# Shaping a nanobody interface on a putative amidophosphoribosyltransferase

The nanobody covers a surface of a putative amidophosphoribosyltransferase where a short helix runs into a loop, with a second helix alongside. The patch mixes acidic glutamates with leucines and a tryptophan.

Target sequence: MDCQPHRKRQVYIWLKNNQTCLLCDEPSDNLHPLCSPCESELPWLLEYCQTCALPLPMAGLTCGHCLKQPPSFEQVIAPWTYQFPVDSLITRFKHQSQWPLGRLLAELLALALRERFDHGLPRPDLLLPVPMAVKRQRQRGYNQAAMLMNWLGRSLQIPTDEHRLLRIQDTVAQQELDARARRRNLLNAFALAPGVSVAGLHLALVDDVLTTGATAESLARLLLRAGARRVDVYCLARTPKPGAPA

Starting nanobody: QVQLVESGGGLVQAGGSLRLSCAASGRDLRFPTMGWFRQAPGKERESVAAISILGIFIHYADSVKGRFTISRDNSKNTVYLQMNSLKPEDTAVYYCAAWGGRFAELIRAADYWGQGTQVTVSS

Predicted complex (target, then binder):
């Protein structure tokens, strides 16, 4: 009566993962708390710039900006456009400490990355989080990019390190600069921690949302100058061009 | 306009393998679910396999479980069907299917169909 084969017990454990969908509260009968209708409703990014993941009207393109000024990072991977409901879910994770949502989003990103690795995307040696400004980290008590990175690393079996990259603390004068001066200031806003190396490594930066890519570019330049072999960017969502259709 | 183009069909001896591919082309290629159906001579069209965008939800017909594997490459908007240990009863025209709506019941109402590719398994 208890003589279940090992394979039969594995299947039974799989089927006993009855969870509630975090998006709609309906039952979910898979390993993730996400039902099939809600997976289908997410704003999946399937037509995008091959370099920066900017949403585009056709697959297989590179956007005009990346053609004219190729970024230092090699590729951005984002499963979603920054649109409803993913924008709301990110807000709830990021600002309302709804960590099960953040974990769900990270696990879905991990599935998307695993599919890409299976089809030729090189795996990184190490994940690094985009550093948060020190005063914002004090206000929240955590860095959400580091939380996403740790969930991704566990799911993908990729090493993580949240201490190699530092954000150089701003002086008060830098906070009053205009947008062009801020962009230039971002190129000098980061450093490697003392005594660490990235030489020869394939690195992936982790963040929640990619907007202009300026932060990712600054970090990629820093890492490549320090000897990294390749820098990719993984994020949950990519913002569309202003005025682009949903 | 969306087009689904199958490839990889052909004649194979029983016990052999084939890999079917279905590439989607066109604009607004938003297919949360893609899959395969088949229709043998004198029989109704039946579902073979389907896969959601991240592969969280995968379906196989009982007759193909353990022998067929569905996968997809979202960077190419392509779905694959690896068919191993083929039997004469697998002989059919295989159709690619895609669901373009936000909510889809995988087996009931595909929005787009390919033209089909013949698979023939000789004894």
């Amino acid at each position: 009566m208890d003589c279940q084969p090992h394979r039969k017990r594995q299947v039974y454990i799989w089927l006993k993962n009855n969870q509630t969908c975090l998006l709609c509260d309906e039952p979910s009968d898979n390993l993730h708390p996400l039902c099939s209708p809600c997976e289908s409703e997410l704003p999946w990014l399937l037509e995008y710039c091959q370099t920066c993941a900017l949403p585009l009207p056709m697959a297989g393109l590179t956007c005009g900006h990346c053609l004219k000024q190729p970024p230092s990072f090699e590729q951005v991977i984002a499963p979603w456009t920054y649109q409803f409901p993913v924008d709301s879910l990110i807000t709830r994770f990021k600002h309302q400490s709804q960590w099960p949502l953040g974990r769900l989003l990270a696990e879905l990103l991990a599935l998307a990355l695993r599919e890409r690795f299976d089809h030729g995307l090189p795996r990184p040696d190490l994940l690094l989080p985009v550093p948060m400004a020190v005063k914002r980290q004090r206000q929240r008590g955590y860095n959400q990019a580091a939380m996403l990175m740790n969930w991704l690393g566990r799911s993908l079996q990729i090493p993580t390190d949240e201490h190699r990259l530092l954000r150089i603390q701003d002086t008060v004068a830098q906070q009053e600069l205009d947008a062009r001066a801020r962009r230039r200031n971002l190129l000098n806003a980061f450093a490697l921690a003392p005594g660490v190396s990235v030489a020869g490594l394939h690195l992936a930066l982790v963040d929640d949302v990619l907007t202009t890519g300026a932060t990712a570019e600054s970090l990629a330049r820093l890492l490549l100058r320090a000897g990294a072999r390749r820098v990719d960017v993984y994020c949950l969502a990519r913002t569309p061009k202003p005025g682009a259709p949903a | 306009q969306v087009q689904l183009v199958e490839s990889g069909g052909g004649l194979v001896q029983a016990g052999g393998s084939l890999r079917l591919s279905c590439a989607a082309s066109g604009r607004d290629l938003r297919f949360p679910t893609m899959g395969w159906f088949r229709q043998a001579p004198g029989k109704e069209r039946e579902s073979v396999a389907a896969i959601s965008i991240l592969g969280i939800f995968i379906h196989y017909a009982d007759s193909v479980k353990g022998r067929f594997t569905i996968s997809r490459d979202n960077s190419k908007n392509t779905v694959y069907l690896q068919m191993n240990s083929l039997k004469p009863e697998d002989t059919a025209v295989y159709y690619c299917a895609a669901w373009g709506g936000r909510f889809a019941e995988l087996i009931r109402a595909a929005d787009y169909w390919g033209q089909g590719t013949q698979v023939t398994v000789s004894s």

All structures and binding effects here are computed estimates that experiments would have to confirm. Numbering is sequential along each chain, not an antibody scheme, and substitutions are always in the binder.

At the start, the binder's CDR1 lies against target Glu47, its CDR2 reaches from Asn30 and Glu39 to Trp44 and Leu111, and its framework meets Glu115 and His119.

## Trial 1

Here the binder carries threonine in place of Asp28, serine in place of Leu29 and serine in place of Leu106, and is predicted to far outperform the starting design. Asp28 puts a negative charge beside target Glu47. Threonine keeps the backbone hydrogen bond to that glutamate and adds another, so relief of repulsion is a plausible explanation. Ser29 gives up leucine's bond and packing there, and position 106 makes no lasting contact. All three carry forward as the current lead.

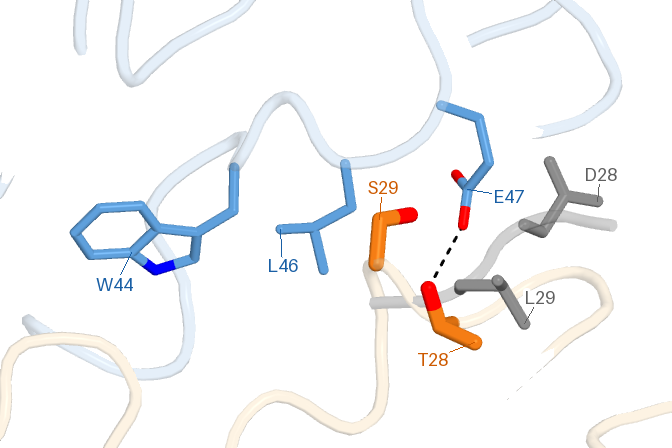
Thr28 and Ser29 near target Trp44, Leu46 and Glu47, with the old binder overlaid on the new pose (old side chains gray, new orange, target blue). Dashes in these pictures mark polar contacts in a single prediction; the discussion ignores those that don't recur across predictions.

## Trial 2

Glycine in place of Phe103 and leucine in place of Ala104, versus the current lead: stronger predicted binding. Phe103 only grazes target Ser36, and Ala104 has no steady partner. Afterwards, the backbone of Leu104 hydrogen-bonds to Ser36, perhaps because glycine lets CDR3 settle closer. Binder Ser29 and Pro32 also pick up target Trp44. Both substitutions are kept.

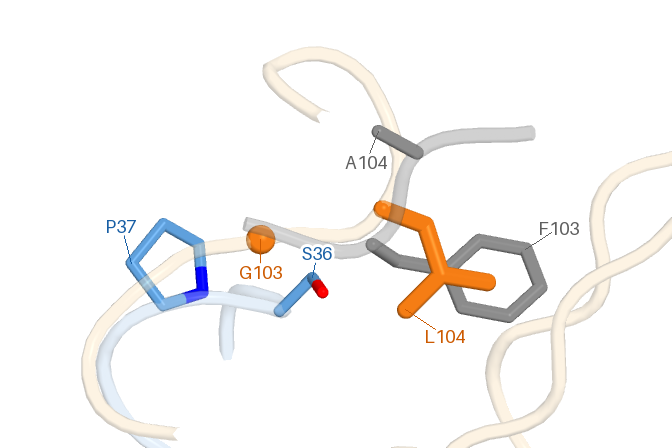
Gly103 and Leu104 beside target Ser36 and Pro37.

## Trial 3

Against the current lead, histidine in place of Arg27, leucine in place of Ile53 and glutamine in place of Phe57 are predicted to leave a far poorer binder. No reliable pose emerges. In the lead, Ile53 rests on target Glu39, Trp44 and Leu46, Phe57 covers Asn30, Cys35, Ser36 and Glu39, and Arg27 is peripheral. Disturbed CDR2 packing is a possible cause, but the substitutions cannot be separated.

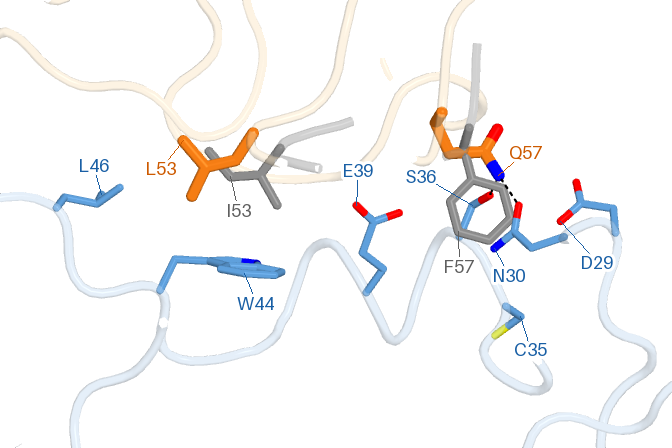
Gln57 and Leu53 with target Asn30, Ser36, Glu39, Trp44 and Leu46.

## Trial 4

Threonine in place of Arg27, serine in place of Leu54 and valine in place of Ile56: predicted binding is sharply down, with no dependable pose. The lead's Leu54 sits among target Trp44, Leu108, Leu111 and Ala112, while Ile56 touches Glu39 and Leu111. Shrinking both, and making one polar, probably leaves this hydrophobic patch poorly covered.

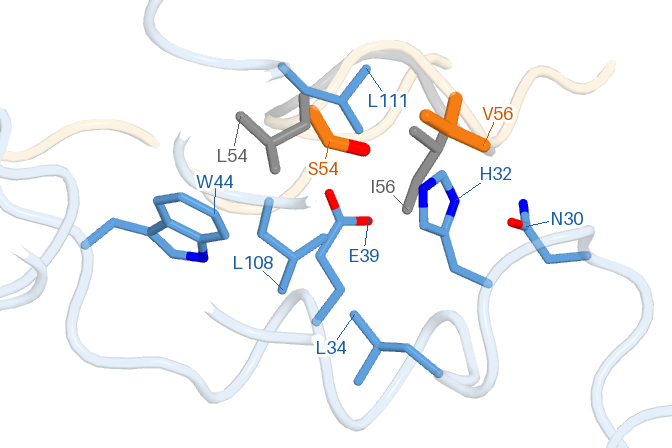
Ser54 and Val56 overlaid on the earlier pose, near target Glu39, Trp44, Leu108 and Leu111.

## Trial 5

Consider serine in place of Phe57, lysine in place of Trp99 and phenylalanine in place of Glu105, which together improve predicted binding. Where the ring of Phe57 only packs, Ser57 hydrogen-bonds to target Asn30, Ser36 and Glu39, a good match for a polar site. Losing Glu105 removes a like charge near target Asp29, though neither Phe105 nor Lys99 makes steady contact.

The pose also shifts. Binder Thr28 trades its bonds to target Glu47 for packing, while binder Arg27 and Arg30 bond to the backbone of target Ala59 and Leu46, respectively. The credit is shared, and this becomes the current lead.

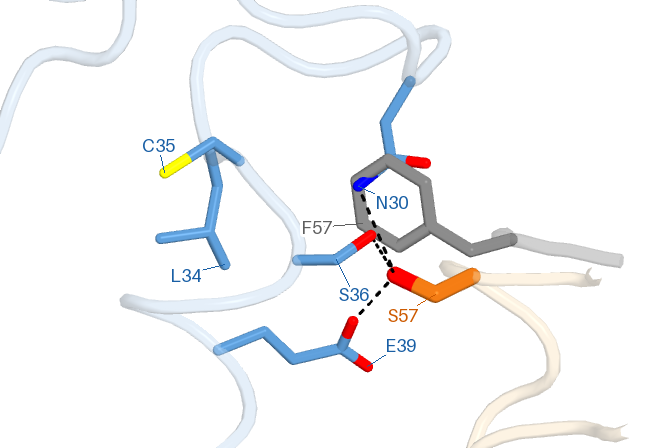
Ser57 among target Asn30, Ser36 and Glu39.

## Trial 6

With glycine in place of Arg30 and leucine in place of Ile53, the binder is expected to bind more weakly. Arg30 lies along target Leu46 and Tyr48 and hydrogen-bonds to Leu46 and Glu47, whereas glycine merely brushes Leu46. Binder Arg27 also loses its bond to target Ala59. Leu53 still packs on Trp44, so the missing arginine is the likelier cause.

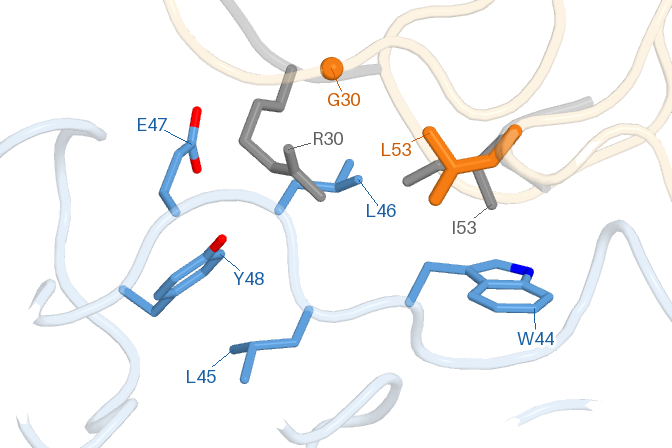
Gly30 and Leu53 along target Trp44, Leu46, Glu47 and Tyr48.

## Trial 7

This binder, carrying serine in place of Thr28, leucine in place of Ile53 and tryptophan in place of Lys99, roughly matches the current lead in predicted binding. Ser28 loosens the contact with target Glu47, Leu53 keeps Trp44, and position 99 stays clear of the target. Binder Leu104 gains contacts with target Ser36 and Ser40, which may compensate. The lead is unchanged.

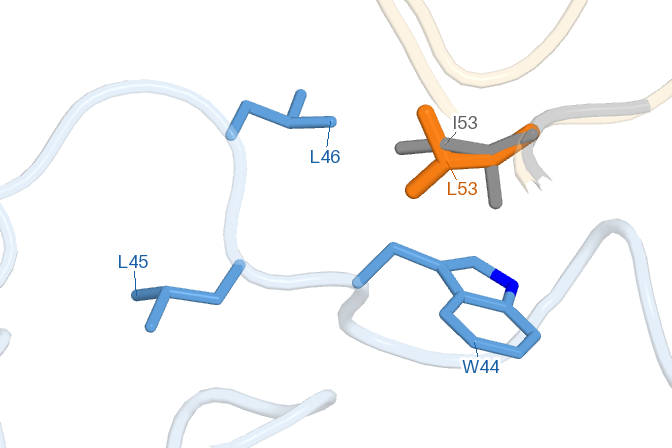
Leu53 beside target Trp44 and Leu46.

## Trial 8

Tryptophan in place of Leu54, tyrosine in place of Arg102 and threonine in place of Leu104, versus the current lead: far weaker in the prediction, with no credible pose. The lead's Arg102 hydrogen-bonds to target Gln83 and the backbone of Glu41 and Phe84, and packs on Glu41 and Pro43. Tyrosine is unlikely to reproduce that network. Tryptophan may also crowd Leu54's site between target Trp44 and Ala112, and threonine offers Pro37 less hydrophobic surface.

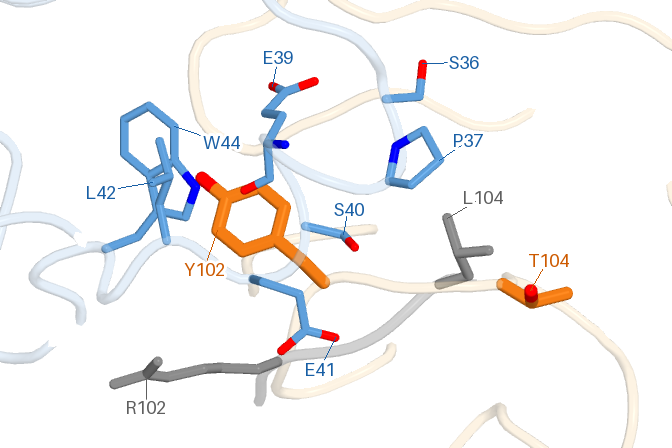
Tyr102 and Thr104 overlaid on the earlier pose, near target Ser36, Pro37, Ser40 and Glu41.

## Trial 9

Against the current lead, proline in place of Ser57 and glutamine in place of Arg102 are predicted to make a much poorer binder. No trustworthy pose is found. Proline has no hydroxyl for target Asn30, Ser36 and Glu39, and it constrains the backbone. Glutamine lacks arginine's reach and charge at Glu41, Gln83 and Phe84. Either loss could be responsible.

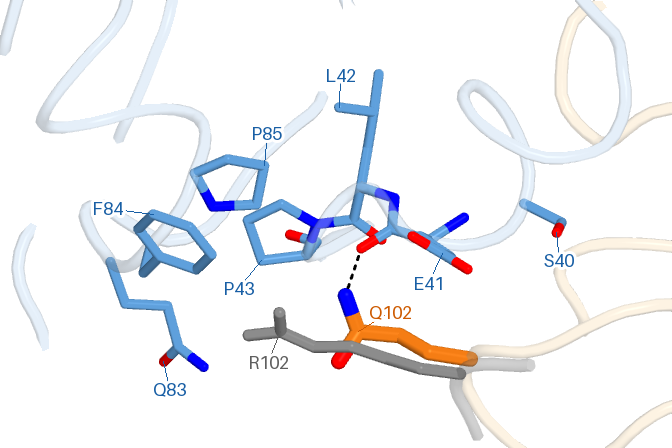
Gln102 near target Glu41, Pro43, Gln83 and Phe84.

## Trial 10

Lysine in place of Ser29, glutamine in place of Pro32 and phenylalanine in place of Ile53: predicted binding is essentially flat. Lys29 swaps a backbone bond to target Glu47 for a salt bridge. Gln32 leaves Leu46 for Trp44 and the backbone of Ser40, and Phe53 spans Trp44 and Leu46. However, binder Arg27 and Arg30 lose their bonds to target Ala59 and Leu46, so gains and losses seem to cancel. None is kept.

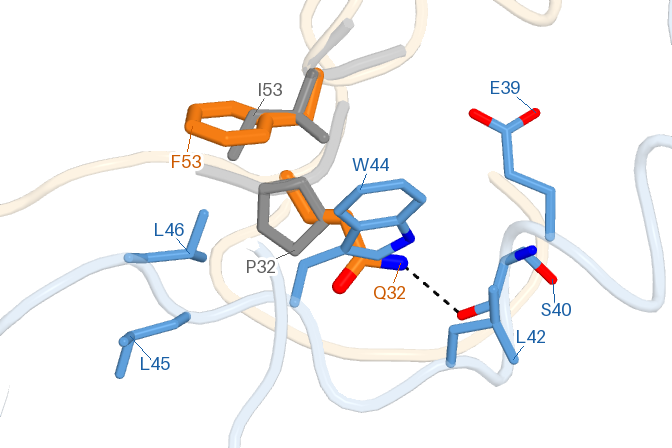
Gln32 and Phe53 near target Ser40, Trp44 and Leu46.

## Trial 11

Consider leucine in place of Ile53 and isoleucine in place of Leu104, which leave predicted binding about where it was. Position 53 still packs on target Trp44 and position 104 on Pro37. These contacts apparently accept either branching pattern, and the lead stays.

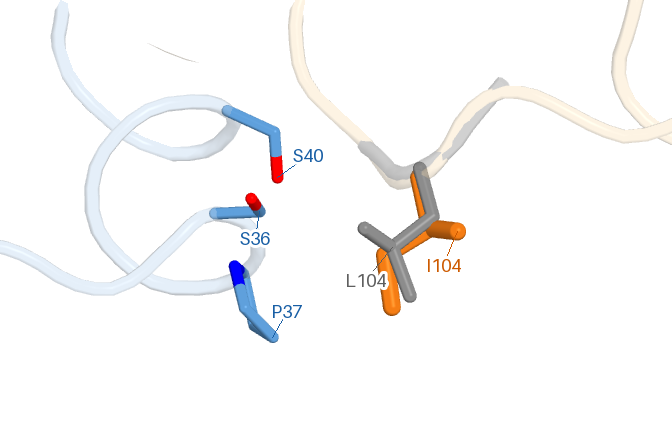
Ile104 beside target Ser36, Pro37 and Ser40.

## Trial 12

With proline in place of Gly26 and threonine in place of Ser57, the modelled binding is much weaker. Thr57 still hydrogen-bonds to target Asn30 and Glu39 but loses Ser36. Pro26 loses glycine's faint contact with Ala59, and binder Arg27 and Ser29 give up their backbone bonds to target Ala59 and Glu47. Proline may be distorting CDR1, although the added methyl at 57 could also matter.

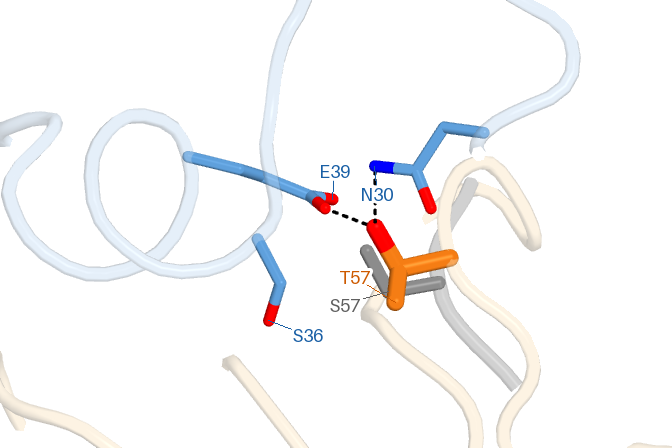
Thr57 with target Asn30, Ser36 and Glu39.

## Trial 13

Here the binder carries arginine in place of Gly26, leucine in place of Arg27 and glycine in place of Ser57, and is predicted to fall far short of the current lead. Arg26 finds no steady partner, and Leu27 loses arginine's hold on target Met58 and Ala59. Gly57 only skims Asn30, Ser36 and Glu39. Loosening CDR1 and CDR2 together probably explains the drop.

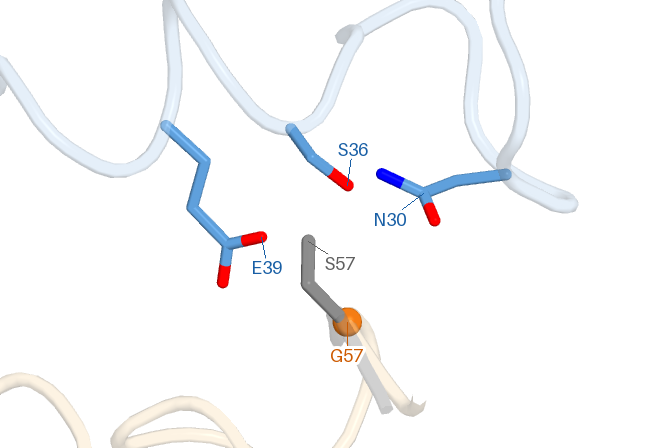
Gly57 near target Asn30, Ser36 and Glu39.

## Trial 14

Tyrosine in place of Arg30, arginine in place of Ser57 and aspartate in place of Arg102, versus the current lead: far weaker predicted binding, without a reliable pose. Aspartate would put a negative charge by target Glu41 and backbone carbonyls, which suit a donor. Arg57 may be too long for serine's site, and Tyr30 may not preserve the bond to target Leu46.

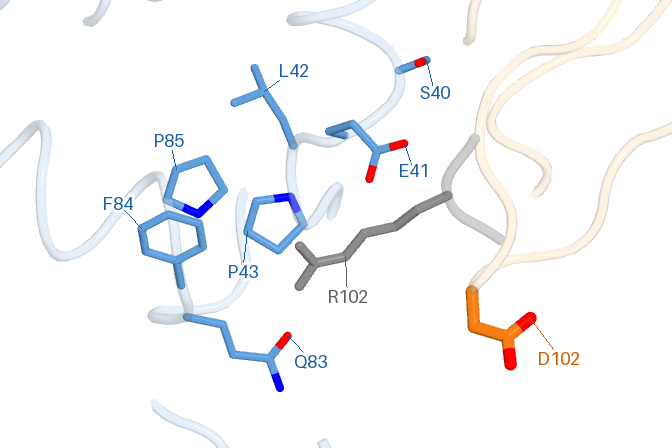
Asp102 overlaid on the earlier pose, near target Glu41, Pro43, Gln83 and Phe84.

## Trial 15

Against the current lead, isoleucine in place of Leu54, glycine in place of Ser57 and tyrosine in place of Gly100 are predicted to give a far poorer binder. Ile54 keeps target Trp44 and Ala112 and adds Leu108, while Tyr100 packs on Leu46, which glycine only grazes. Gly57 manages just a backbone bond to Glu39. The extra packing apparently cannot replace serine's hydroxyl, though strain from the other substitutions is possible.

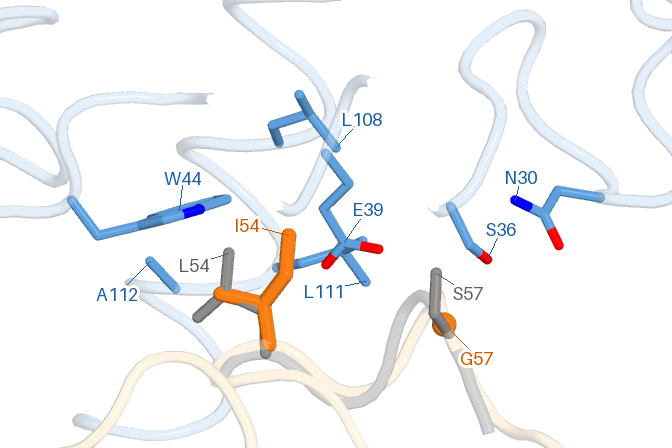
Ile54 and Gly57 with target Asn30, Ser36, Glu39, Trp44, Leu108 and Ala112.

## Trial 16

Phenylalanine in place of Gly26 and tyrosine in place of Arg102: computed binding is steeply down, and no convincing pose forms. Gly26 hardly touches target Ala59, so any cost there may lie in loop shape. Tyrosine again removes the arginine that links target Glu41, Gln83 and Phe84.

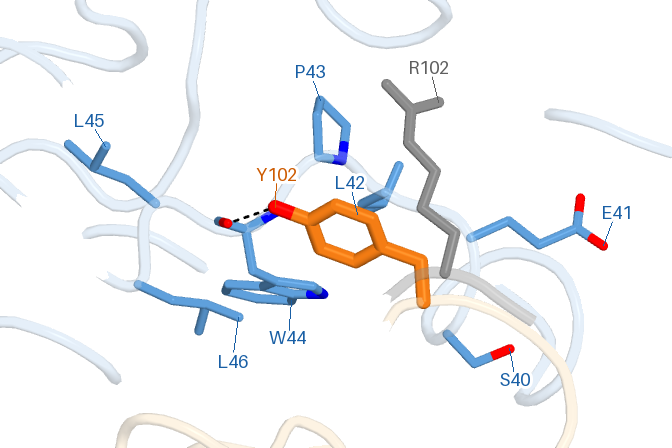
Tyr102 near target Ser40, Glu41 and Pro43.

## The best design and what the target wants

The best design is the lead from trial 5, which includes the substitutions from trials 1 and 2. It is predicted to bind far better than the start, with a confidently modelled interface.

Final nanobody: QVQLVESGGGLVQAGGSLRLSCAASGRTSRFPTMGWFRQAPGKERESVAAISILGISIHYADSVKGRFTISRDNSKNTVYLQMNSLKPEDTAVYYCAAKGGRGLFSIRAADYWGQGTQVTVSS

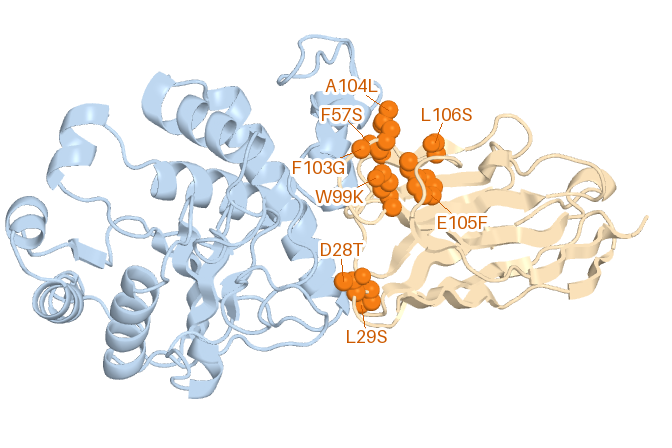
The final complex, with the target pale blue, the binder pale orange and side chains that differ from the start as orange spheres.

Substitutions always came in groups, so preferences at single positions are inferences. In CDR1, the predictions favor a small neutral residue at 28 beside target Glu47, Arg30 along target Leu46 and Tyr48, and Arg27 against Met58 and Ala59.

In CDR2, they favor hydrophobic side chains over target Trp44, Leu108, Leu111 and Ala112. Position 53 can take isoleucine, leucine or phenylalanine, while Leu54 and Ile56 are best retained. Serine is preferred at 57, where its small hydroxyl-bearing side chain reaches target Asn30, Ser36 and Glu39.

In CDR3, they favor Arg102 as a long, positive donor to target Glu41, Gln83 and Phe84, followed by Gly103 and a leucine or isoleucine on target Pro37.

The predictions argue against acidic side chains near the target's carboxylates, and against trading hydrogen bonds for extra bulk. Every variant that replaces Gly26, Leu54, Ser57 or Arg102 is predicted to bind far more weakly.